Nanobody mutations at the RraB interface

A tryptophan near the C-terminus of the target, ribonuclease E inhibitor RraB from Sphingomonadaceae, lay amid the framework and CDR side chains of the starting nanobody. All structures and outcomes here were computed, and none was tested in the laboratory.

Target sequence: MVGAAVIDAVADVEIRWQSHVVTLFDENAEVLRGMRDRGVDLDVERTVDFSHIFPTERDAHNFIQACSKAGFAAVKTTVADMDDFDVTVSKAMTPSCVQISETEDLLGKLASRHNGRADGWGFWSN

Starting nanobody: EVQLQESGGGLVQAGGSLRLSCAASGRTFSTRKMGWFRQAPGKEREFVAEIYLANGIAYYADSVKGRFTISRDNAKNTVYLQMNSLKPEDTAVYYCAALVLRRPGEDYWGQGTQVTVSS

The two are predicted to dock like this:
């Protein structure tokens, strides 16, 4: 049989990646279900805002440039009052759990390359 | 988690002004932006204005540009809507809204305040 240490190391990496993706999807599914239960029409296109926080203005600027290269149509810069630099990426979509979770994951990975992190998403439920 | 209370509505003649206030309470530290929407009888709720709390950047519906100004006072967790040159078509219930972009994100809505603009 394949050595237990090798199987454990591979499974550990897969568990970490699978747990992250499953966690995003499960959290977003619960939020969207709650919105639908409150009467939000999730079958219409919405502008969804995705927030990201960076420790420096240069990191935020580099992230904005990276988003443009990745083909995102709208990027807004929001500067935090205190310690962090915020960048909001806005994207029109029908807010399905898959669309939101895939976009959040992609932008979050991009943010981490520039020392940032995803800080949530939302849209006006009107 | 976030509670919103509008105030400042009322009856005003066309050409007049009103200032709406929206005080936020509860877990407000993660609120990214706040906004105003309005709903006239028999119509769908429509966007009026929004402001990003961190930097004060604001956006407006075309129908109110140049007449309405949204502003914020972060120390009081309050946003304002200054409405000038009011028209009868501005008559509506005005709702304050807050968008929290924490994971997971949600929006929160006030109960609304009536604005009536008479001819």
């Amino acid at each position: 049989m394949v050595g237990a240490a090798v199987i454990d190391a591979v499974a550990d990496v897969e568990i970490r990646w699978q747990s992250h993706v499953v966690t995003l999807f499960d959290e977003n599914a619960e939020v969207l279900r709650g919105m639908r239960d409150r009467g939000v029409d999730l079958d219409v296109e919405r502008t969804v805002d995705f927030s990201h926080i960076f420790p420096t203005e240069r990191d935020a600027h580099n992230f904005i440039q990276a988003c443009s290269k990745a083909g995102f149509a709208a990027v807004k810069t929001t500067v935090a009052d205190m310690d962090d630099f915020d960048v909001t990426v806005s994207k029109a979509m029908t807010p399905s759990c898959v669309q939101i979770s895939e976009t959040e994951d992609l932008l979050g990975k991009l943010a981490s390359r520039h020392n940032g992190r995803a800080d949530g998403w939302g849209f006006w439920s009107n | 988690e976030v509670q919103l209370q509008e105030s400042g509505g009322g009856l005003v003649q066309a050409g007049g002004s009103l200032r709406l206030s929206c005080a936020a309470s509860g877990r407000t530290f993660s609120t990214r932006k706040m906004g105003w929407f309005r709903q006239a009888p028999g119509k769908e709720r429509e966007f009026v204005a929004e402001i990003y709390l961190a930097n004060g950047i604001a956006y407006y519906a075309d129908s109110v540009k140049g007449r309405f100004t949204i502003s914020r006072d972060n120390a009081k967790n309050t946003v304002y809507l200054q409405m000038n040159s009011l028209k009868p078509e501005d008559t509506a219930v005005y709702y304050c809204a807050a968008l929290v972009l924490r994971r997971p994100g949600e929006d929160y809505w006030g109960q609304g305040t009536q604005v009536t603009v008479s001819s």

With each chain numbered sequentially, that tryptophan was Trp124. Binder residues Lys33, Phe37, Ala97, Leu99 and Asp107 surrounded it, and Glu50 hydrogen-bonded to it. CDR3 also ran along the target strand containing Trp121 and reached the nearby helices. Each variant was made from the best design so far, called the parent, and all mutations were in the binder.

The first variant, A98R, L99F and G105R, was predicted to bind far worse than the start. In CDR3, Leu99 had rested against target Gly122, Phe123 and Trp124, while Gly105 had shared a backbone hydrogen bond with target Trp121. The larger side chains may have crowded this strand, but no reliable pose emerged.

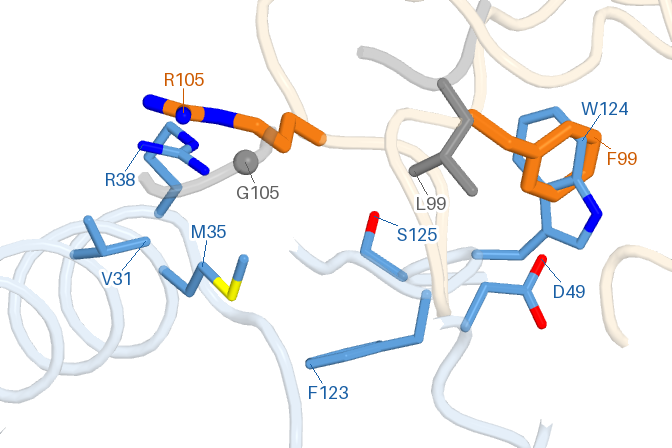
G105R and L99F overlaid on the parent's pose near target Val31, Phe123 and Trp124, with old side chains gray, new ones orange and target residues blue. Only one of the repeated predictions is pictured each time, with dashes for its possible hydrogen bonds; the text follows the consensus of the predictions, so the two can differ.

With G35Y, Y52S and G105F, computed binding fell steeply. Serine probably could not reach target Asp49 as CDR2 Tyr52 had, and aromatic rings replaced glycines close to target Trp124 and Trp121. The complex was too uncertain to distinguish lost bonding from crowding.

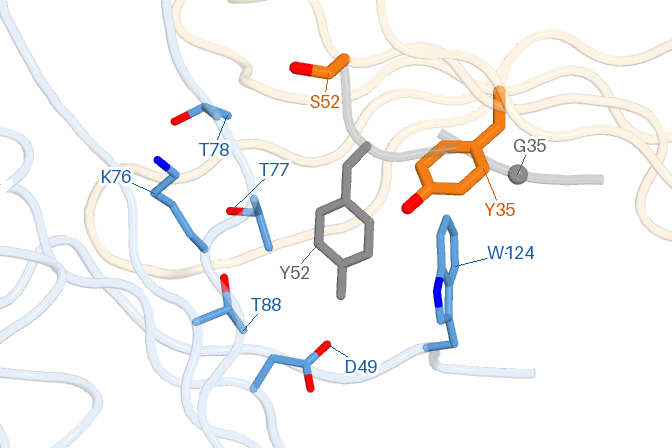
Y52S and G35Y with target Asp49, Thr77 and Trp124.

E50W, R102F and R103K together ranked far worse. Glu50 in CDR2 had bonded to target Trp124, and Arg103 in CDR3 had formed a salt bridge with target Glu104. Lysine kept the charge, whereas tryptophan removed a hydrogen-bond acceptor, but the new contacts could not be established.

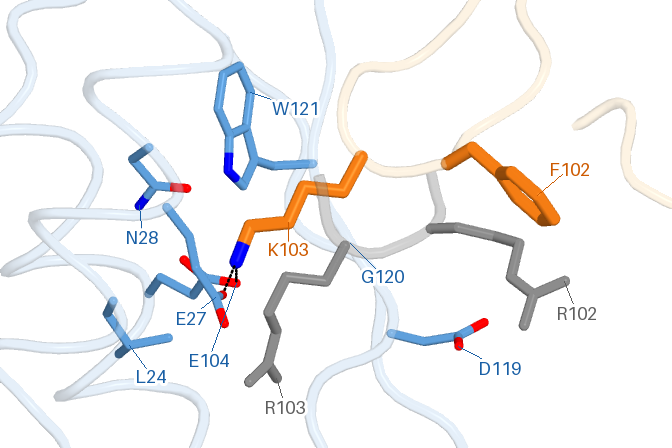
R103K and R102F beside target Glu27, Glu104 and Trp121.

T31I and L101I increased predicted affinity, and this variant became the parent. In CDR3, Ile101 retained the leucine's contacts with target Asp49 and Ser51 and touched Trp121 instead of Gly122. In CDR1, position 31 made no lasting contact before or after, and Arg32 stopped packing against target Asp86. A beta-branched side chain at 101 may have fitted the sheet better, although neither mutation was tried alone.

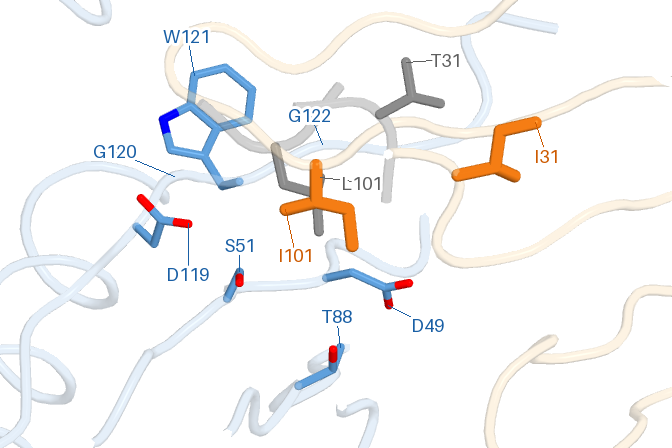
L101I and T31I, shown with target Asp49, Ser51 and Trp121.

Combining L99F, R103Y and D107Y sent computed binding far below the new parent's and left the binding mode unresolved. Binder Arg103 had paired with target Glu27 and Glu104, and binder Asp107 had hydrogen-bonded to the backbone and side chain of target Ser125. Neutral aromatic rings were probably poor substitutes for those charged groups.

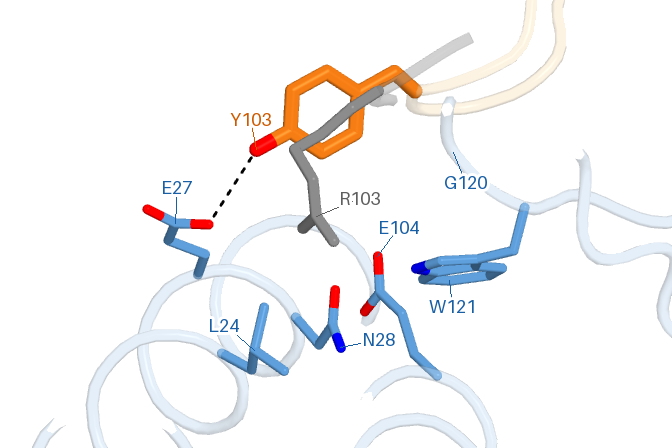
R103Y near target Glu27, Asn28 and Glu104.

The variant with N55D, A97V and G105R ranked worse. Position 55 in CDR2 exchanged a hydrogen bond to the backbone of target Lys76 for contact with Thr78. In CDR3, Val97 still touched target Trp124, but Arg105 lay against target Trp121 without the glycine's backbone bond, and neighbouring Pro104 left target Val31. The lost hydrogen bonds plausibly contributed.

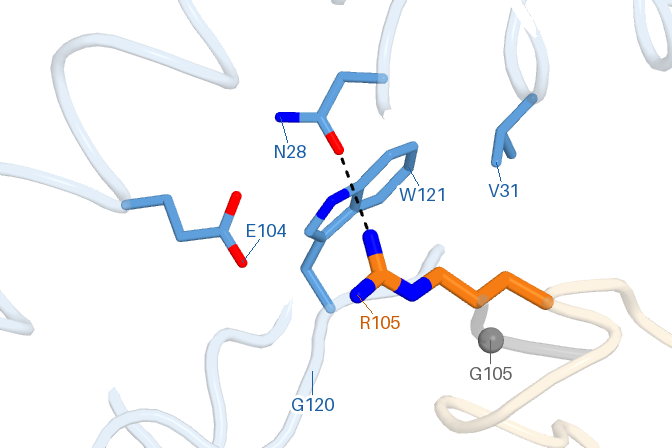
G105R among target Asn28, Val31 and Trp121.

Predicted affinity decreased sharply with Y52D, I101V and G105N, and the nanobody could not be placed reliably. Its Tyr52 had bonded to target Asp49 and Ser90 while covering Thr77 and Thr88. Aspartate removed that ring and may have repelled Asp49, while valine offered the sheet less surface than isoleucine.

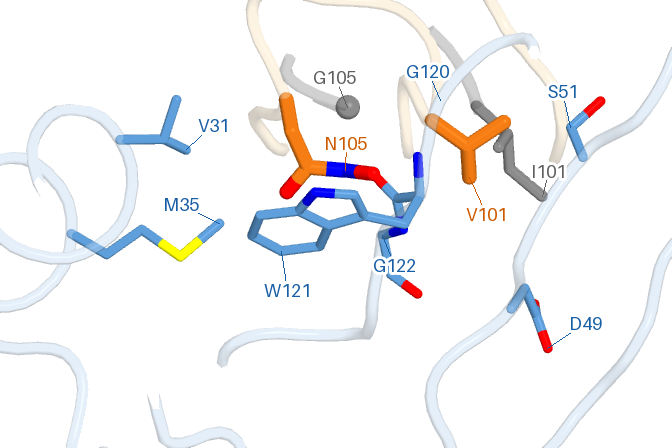
I101V and G105N with target Asp49, Ser51 and Trp121.

The K33S and A98S variant was predicted to bind much worse. Lys33 in CDR1 had formed a salt bridge with target Asp49 and lain against Trp124, which binder Ala98 only grazed. Losing the lysine's charge and length seemed the likelier cause, though there was no dependable structure to check.

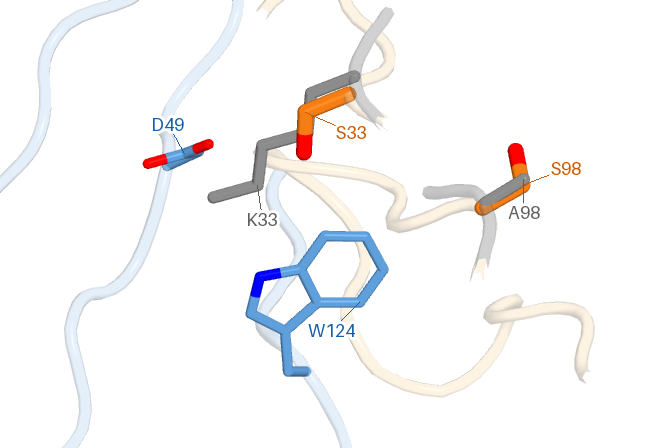
K33S and A98S superimposed on the parent's pose beside target Asp49 and Trp124.

F29A with E50N also ranked far worse, with no clear docking arrangement. The shorter asparagine may have missed the hydrogen bond from binder Glu50 to target Trp124. Phe29 had no persistent target contact, so any effect there might have come through the shape of CDR1.

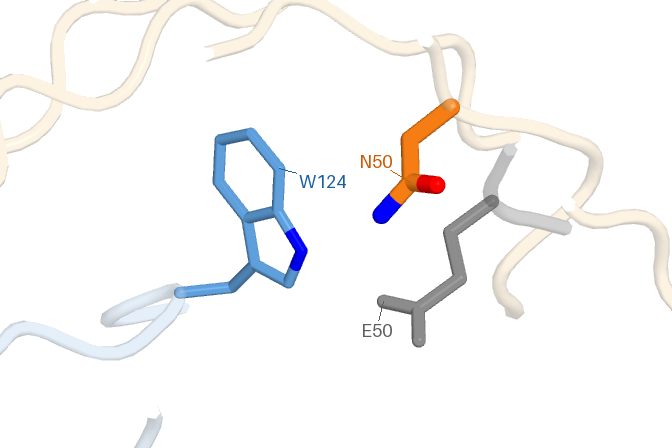
E50N next to target Trp124.

After K33R, A97Q and G105A, computed binding went far down. Binder Lys33 and Ala97 had both flanked target Trp124, so bulkier replacements may have left its ring too little room even with the positive charge preserved. The modelled complex was too doubtful to confirm this.

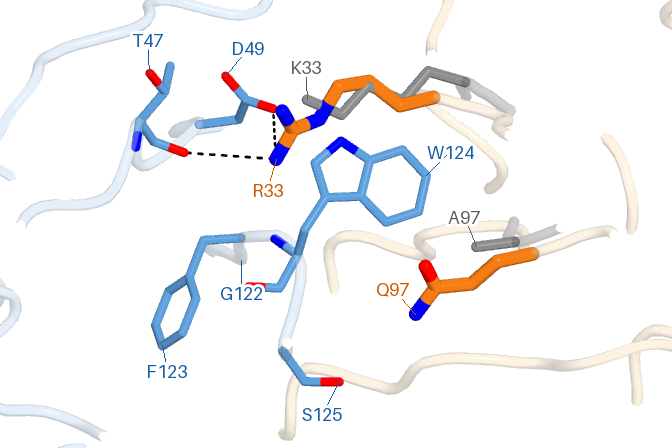
K33R and A97Q around target Asp49 and Trp124.

Y52D, N55R and D107R greatly decreased predicted affinity. The original side chains had all made hydrogen bonds with the target: Tyr52 to Asp49 and Ser90, Asn55 to Lys76, and Asp107 to Ser125. No trustworthy pose remained, perhaps in part because arginine could not take over the aspartate's role as an acceptor.

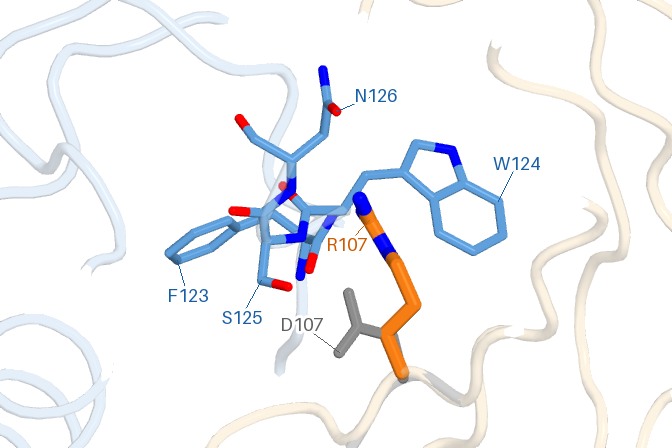
D107R placed on the parent's pose near target Trp124, Ser125 and Asn126.

A variant carrying G35P, L99M and R102D ranked far below the parent, and its orientation was uncertain. Of these binder positions, only Leu99 had been in close contact, along target Gly122 to Trp124. Flexible methionine may have fitted there less snugly, or proline may have distorted the nanobody's backbone.

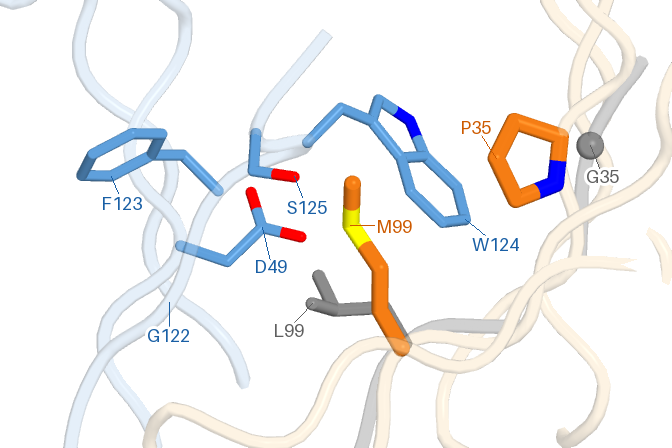
L99M and G35P overlaid on the parent's pose by target Gly122, Phe123 and Trp124.

E50Q and Y52A brought a large drop in computed binding. Binder Gln50 still hydrogen-bonded to target Trp124, but Ala52 kept none of the tyrosine's contacts with target Asp49, Thr77, Thr88 and Ser90. That pointed to the missing tyrosine, without excluding a cost from neutralizing position 50.

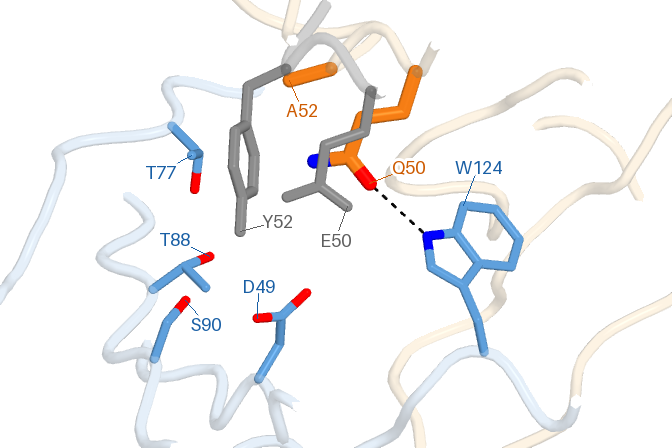
Y52A and E50Q with target Asp49, Ser90 and Trp124.

With S30R, G105D and D107E, the nanobody was predicted to bind far better, and all three mutations were carried forward. Where Ser30 in CDR1 had made no stable contact, arginine formed salt bridges with target Asp86 and Asp119. Binder Glu107 preserved the bonds to target Ser125. Binder Asp105 kept the backbone bond to target Trp121 and added contact with Gly122, despite sitting near the like-charged Asp49.

Elsewhere, binder Arg32 gave up its salt bridge with target Asp86 to touch Asp49 and bond to Thr88, and binder Asn55 lost its bond to target Lys76. The new charge pairing at position 30 was a plausible source of the gain, but no variant isolated it.

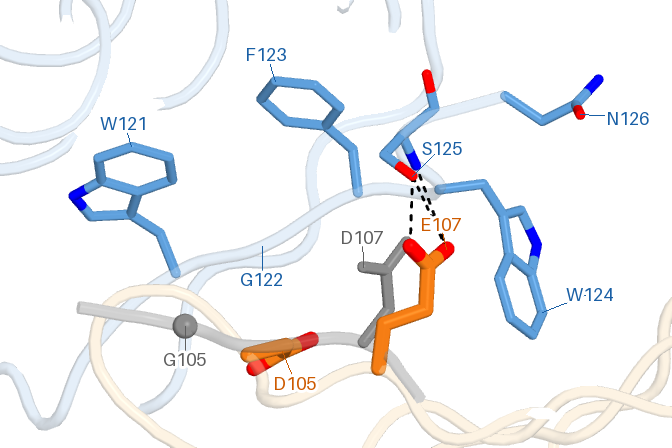
D107E and G105D alongside target Trp121, Gly122, Trp124 and Ser125.

Against this parent, R32Y, R103Y and E107L ranked far worse and gave no convincing complex. Binder Arg32 had bonded to target Ser51 and Thr88, Arg103 to target Glu27, Asn28 and Glu104, and Glu107 to target Ser125. The more hydrophobic replacements probably could not sustain that polar network.

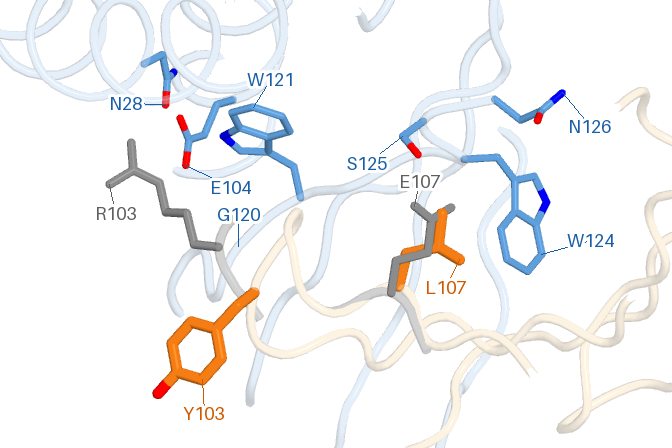
R103Y and E107L superimposed on the parent's pose near target Asn28, Glu104 and Ser125.

Computed binding went down heavily with Y52V, A54T and P104F. Valine lacked the hydroxyl that had reached target Asp49. Binder Ala54 had touched target Thr77, and Pro104 had nestled among target Val31, Met35 and Trp121. Phenylalanine suited that hydrophobic patch chemically but may have been too large, a question the uncertain pose left open.

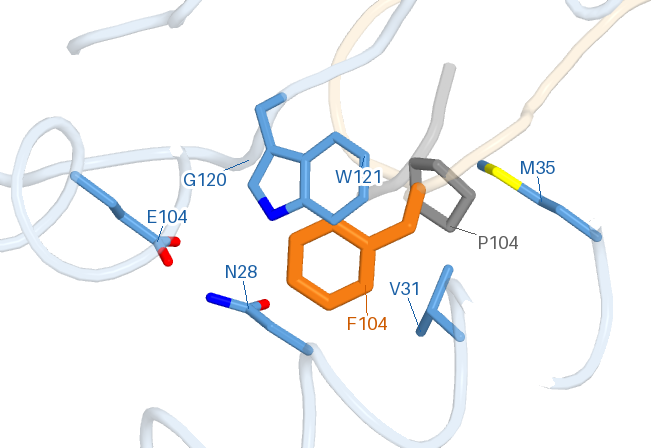
P104F beside target Val31, Met35 and Trp121.

For R32K and Y52F, predicted affinity was far lower. Binder Lys32 kept a bond to target Ser51 and paired with Asp86, but lost Thr88 and Asp49. Binder Phe52 rested on target Thr77 and Thr88, with no hydroxyl for Asp49. In CDR3, Arg102 lost its backbone bond to target Trp121, and Arg103 its bond to target Asn28. Small chemical changes thus appeared to disturb bonding across the interface.

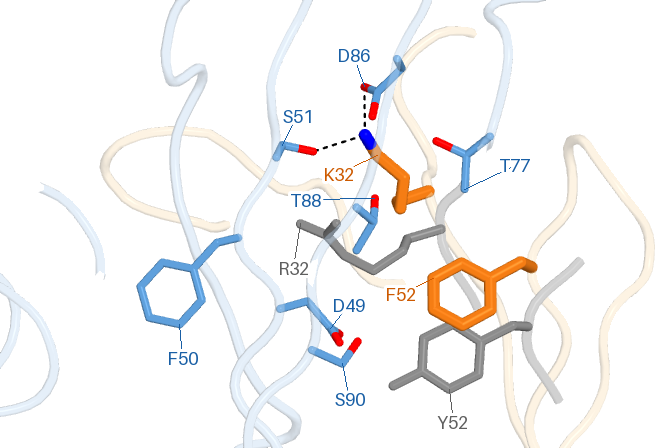
R32K and Y52F with target Asp49, Ser51, Asp86 and Thr88.

M34P, A54E and R102Y ranked much worse, with no well-defined placement. Binder Ala54 had lain against target Thr77, where a longer, charged side chain may not have fitted, and proline could have disturbed CDR1 beside Lys33. Binder Arg102 had held target Trp121 through its backbone, so the contacts did not explain any effect of that side chain.

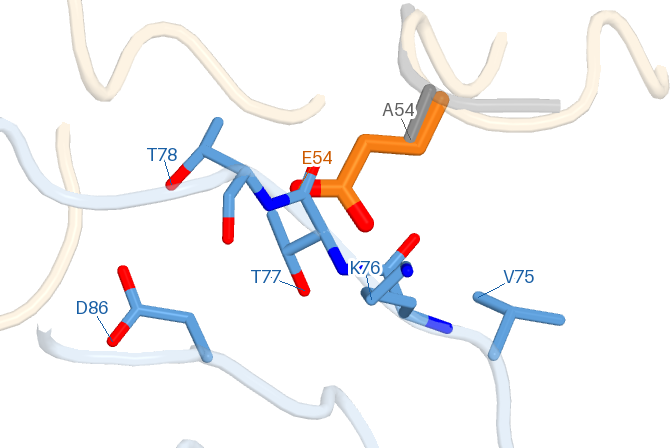
A54E placed on the parent's pose near target Val75, Thr77 and Asp86.

The best design overall carried S30R, T31I, L101I, G105D and D107E. It ranked far better than the start, and its interface was predicted with confidence.

Final nanobody: EVQLQESGGGLVQAGGSLRLSCAASGRTFRIRKMGWFRQAPGKEREFVAEIYLANGIAYYADSVKGRFTISRDNAKNTVYLQMNSLKPEDTAVYYCAALVIRRPDEEYWGQGTQVTVSS

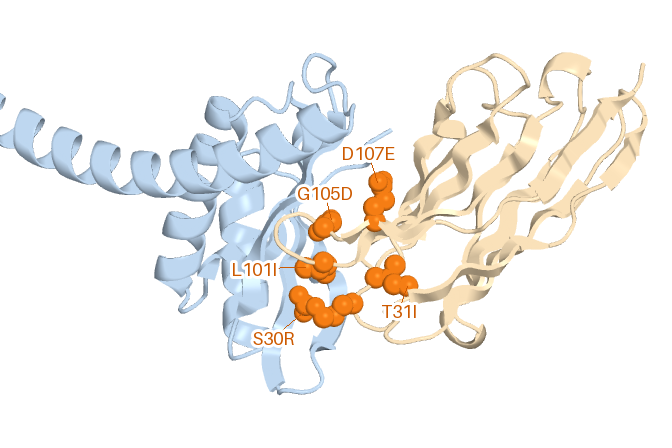
The whole final complex, with the target pale blue, the binder pale orange and side chains that differ from the start as orange spheres.

The predictions favored a binder that enclosed target Trp124 with Lys33, Phe37, a small residue at 97 and leucine at 99, with Glu50 supplying a hydrogen bond. Target Asp49 was best served by binder Lys33 and the hydroxyl-bearing Tyr52. Binder arginines suited the acidic and polar surroundings: 30 for target Asp86 and Asp119, 32 for Ser51 and Thr88, and 103 for Glu27 and Glu104. The preferred CDR3 paired its backbone with target Trp121, set Pro104 against target Val31 and Met35, and offered target Ser125 a carboxylate from position 107. Although mutations were only assessed in combination, the predictions argued against adding bulk around Trp124, removing the ring or hydroxyl at 52, and replacing charged contacts with hydrophobic side chains.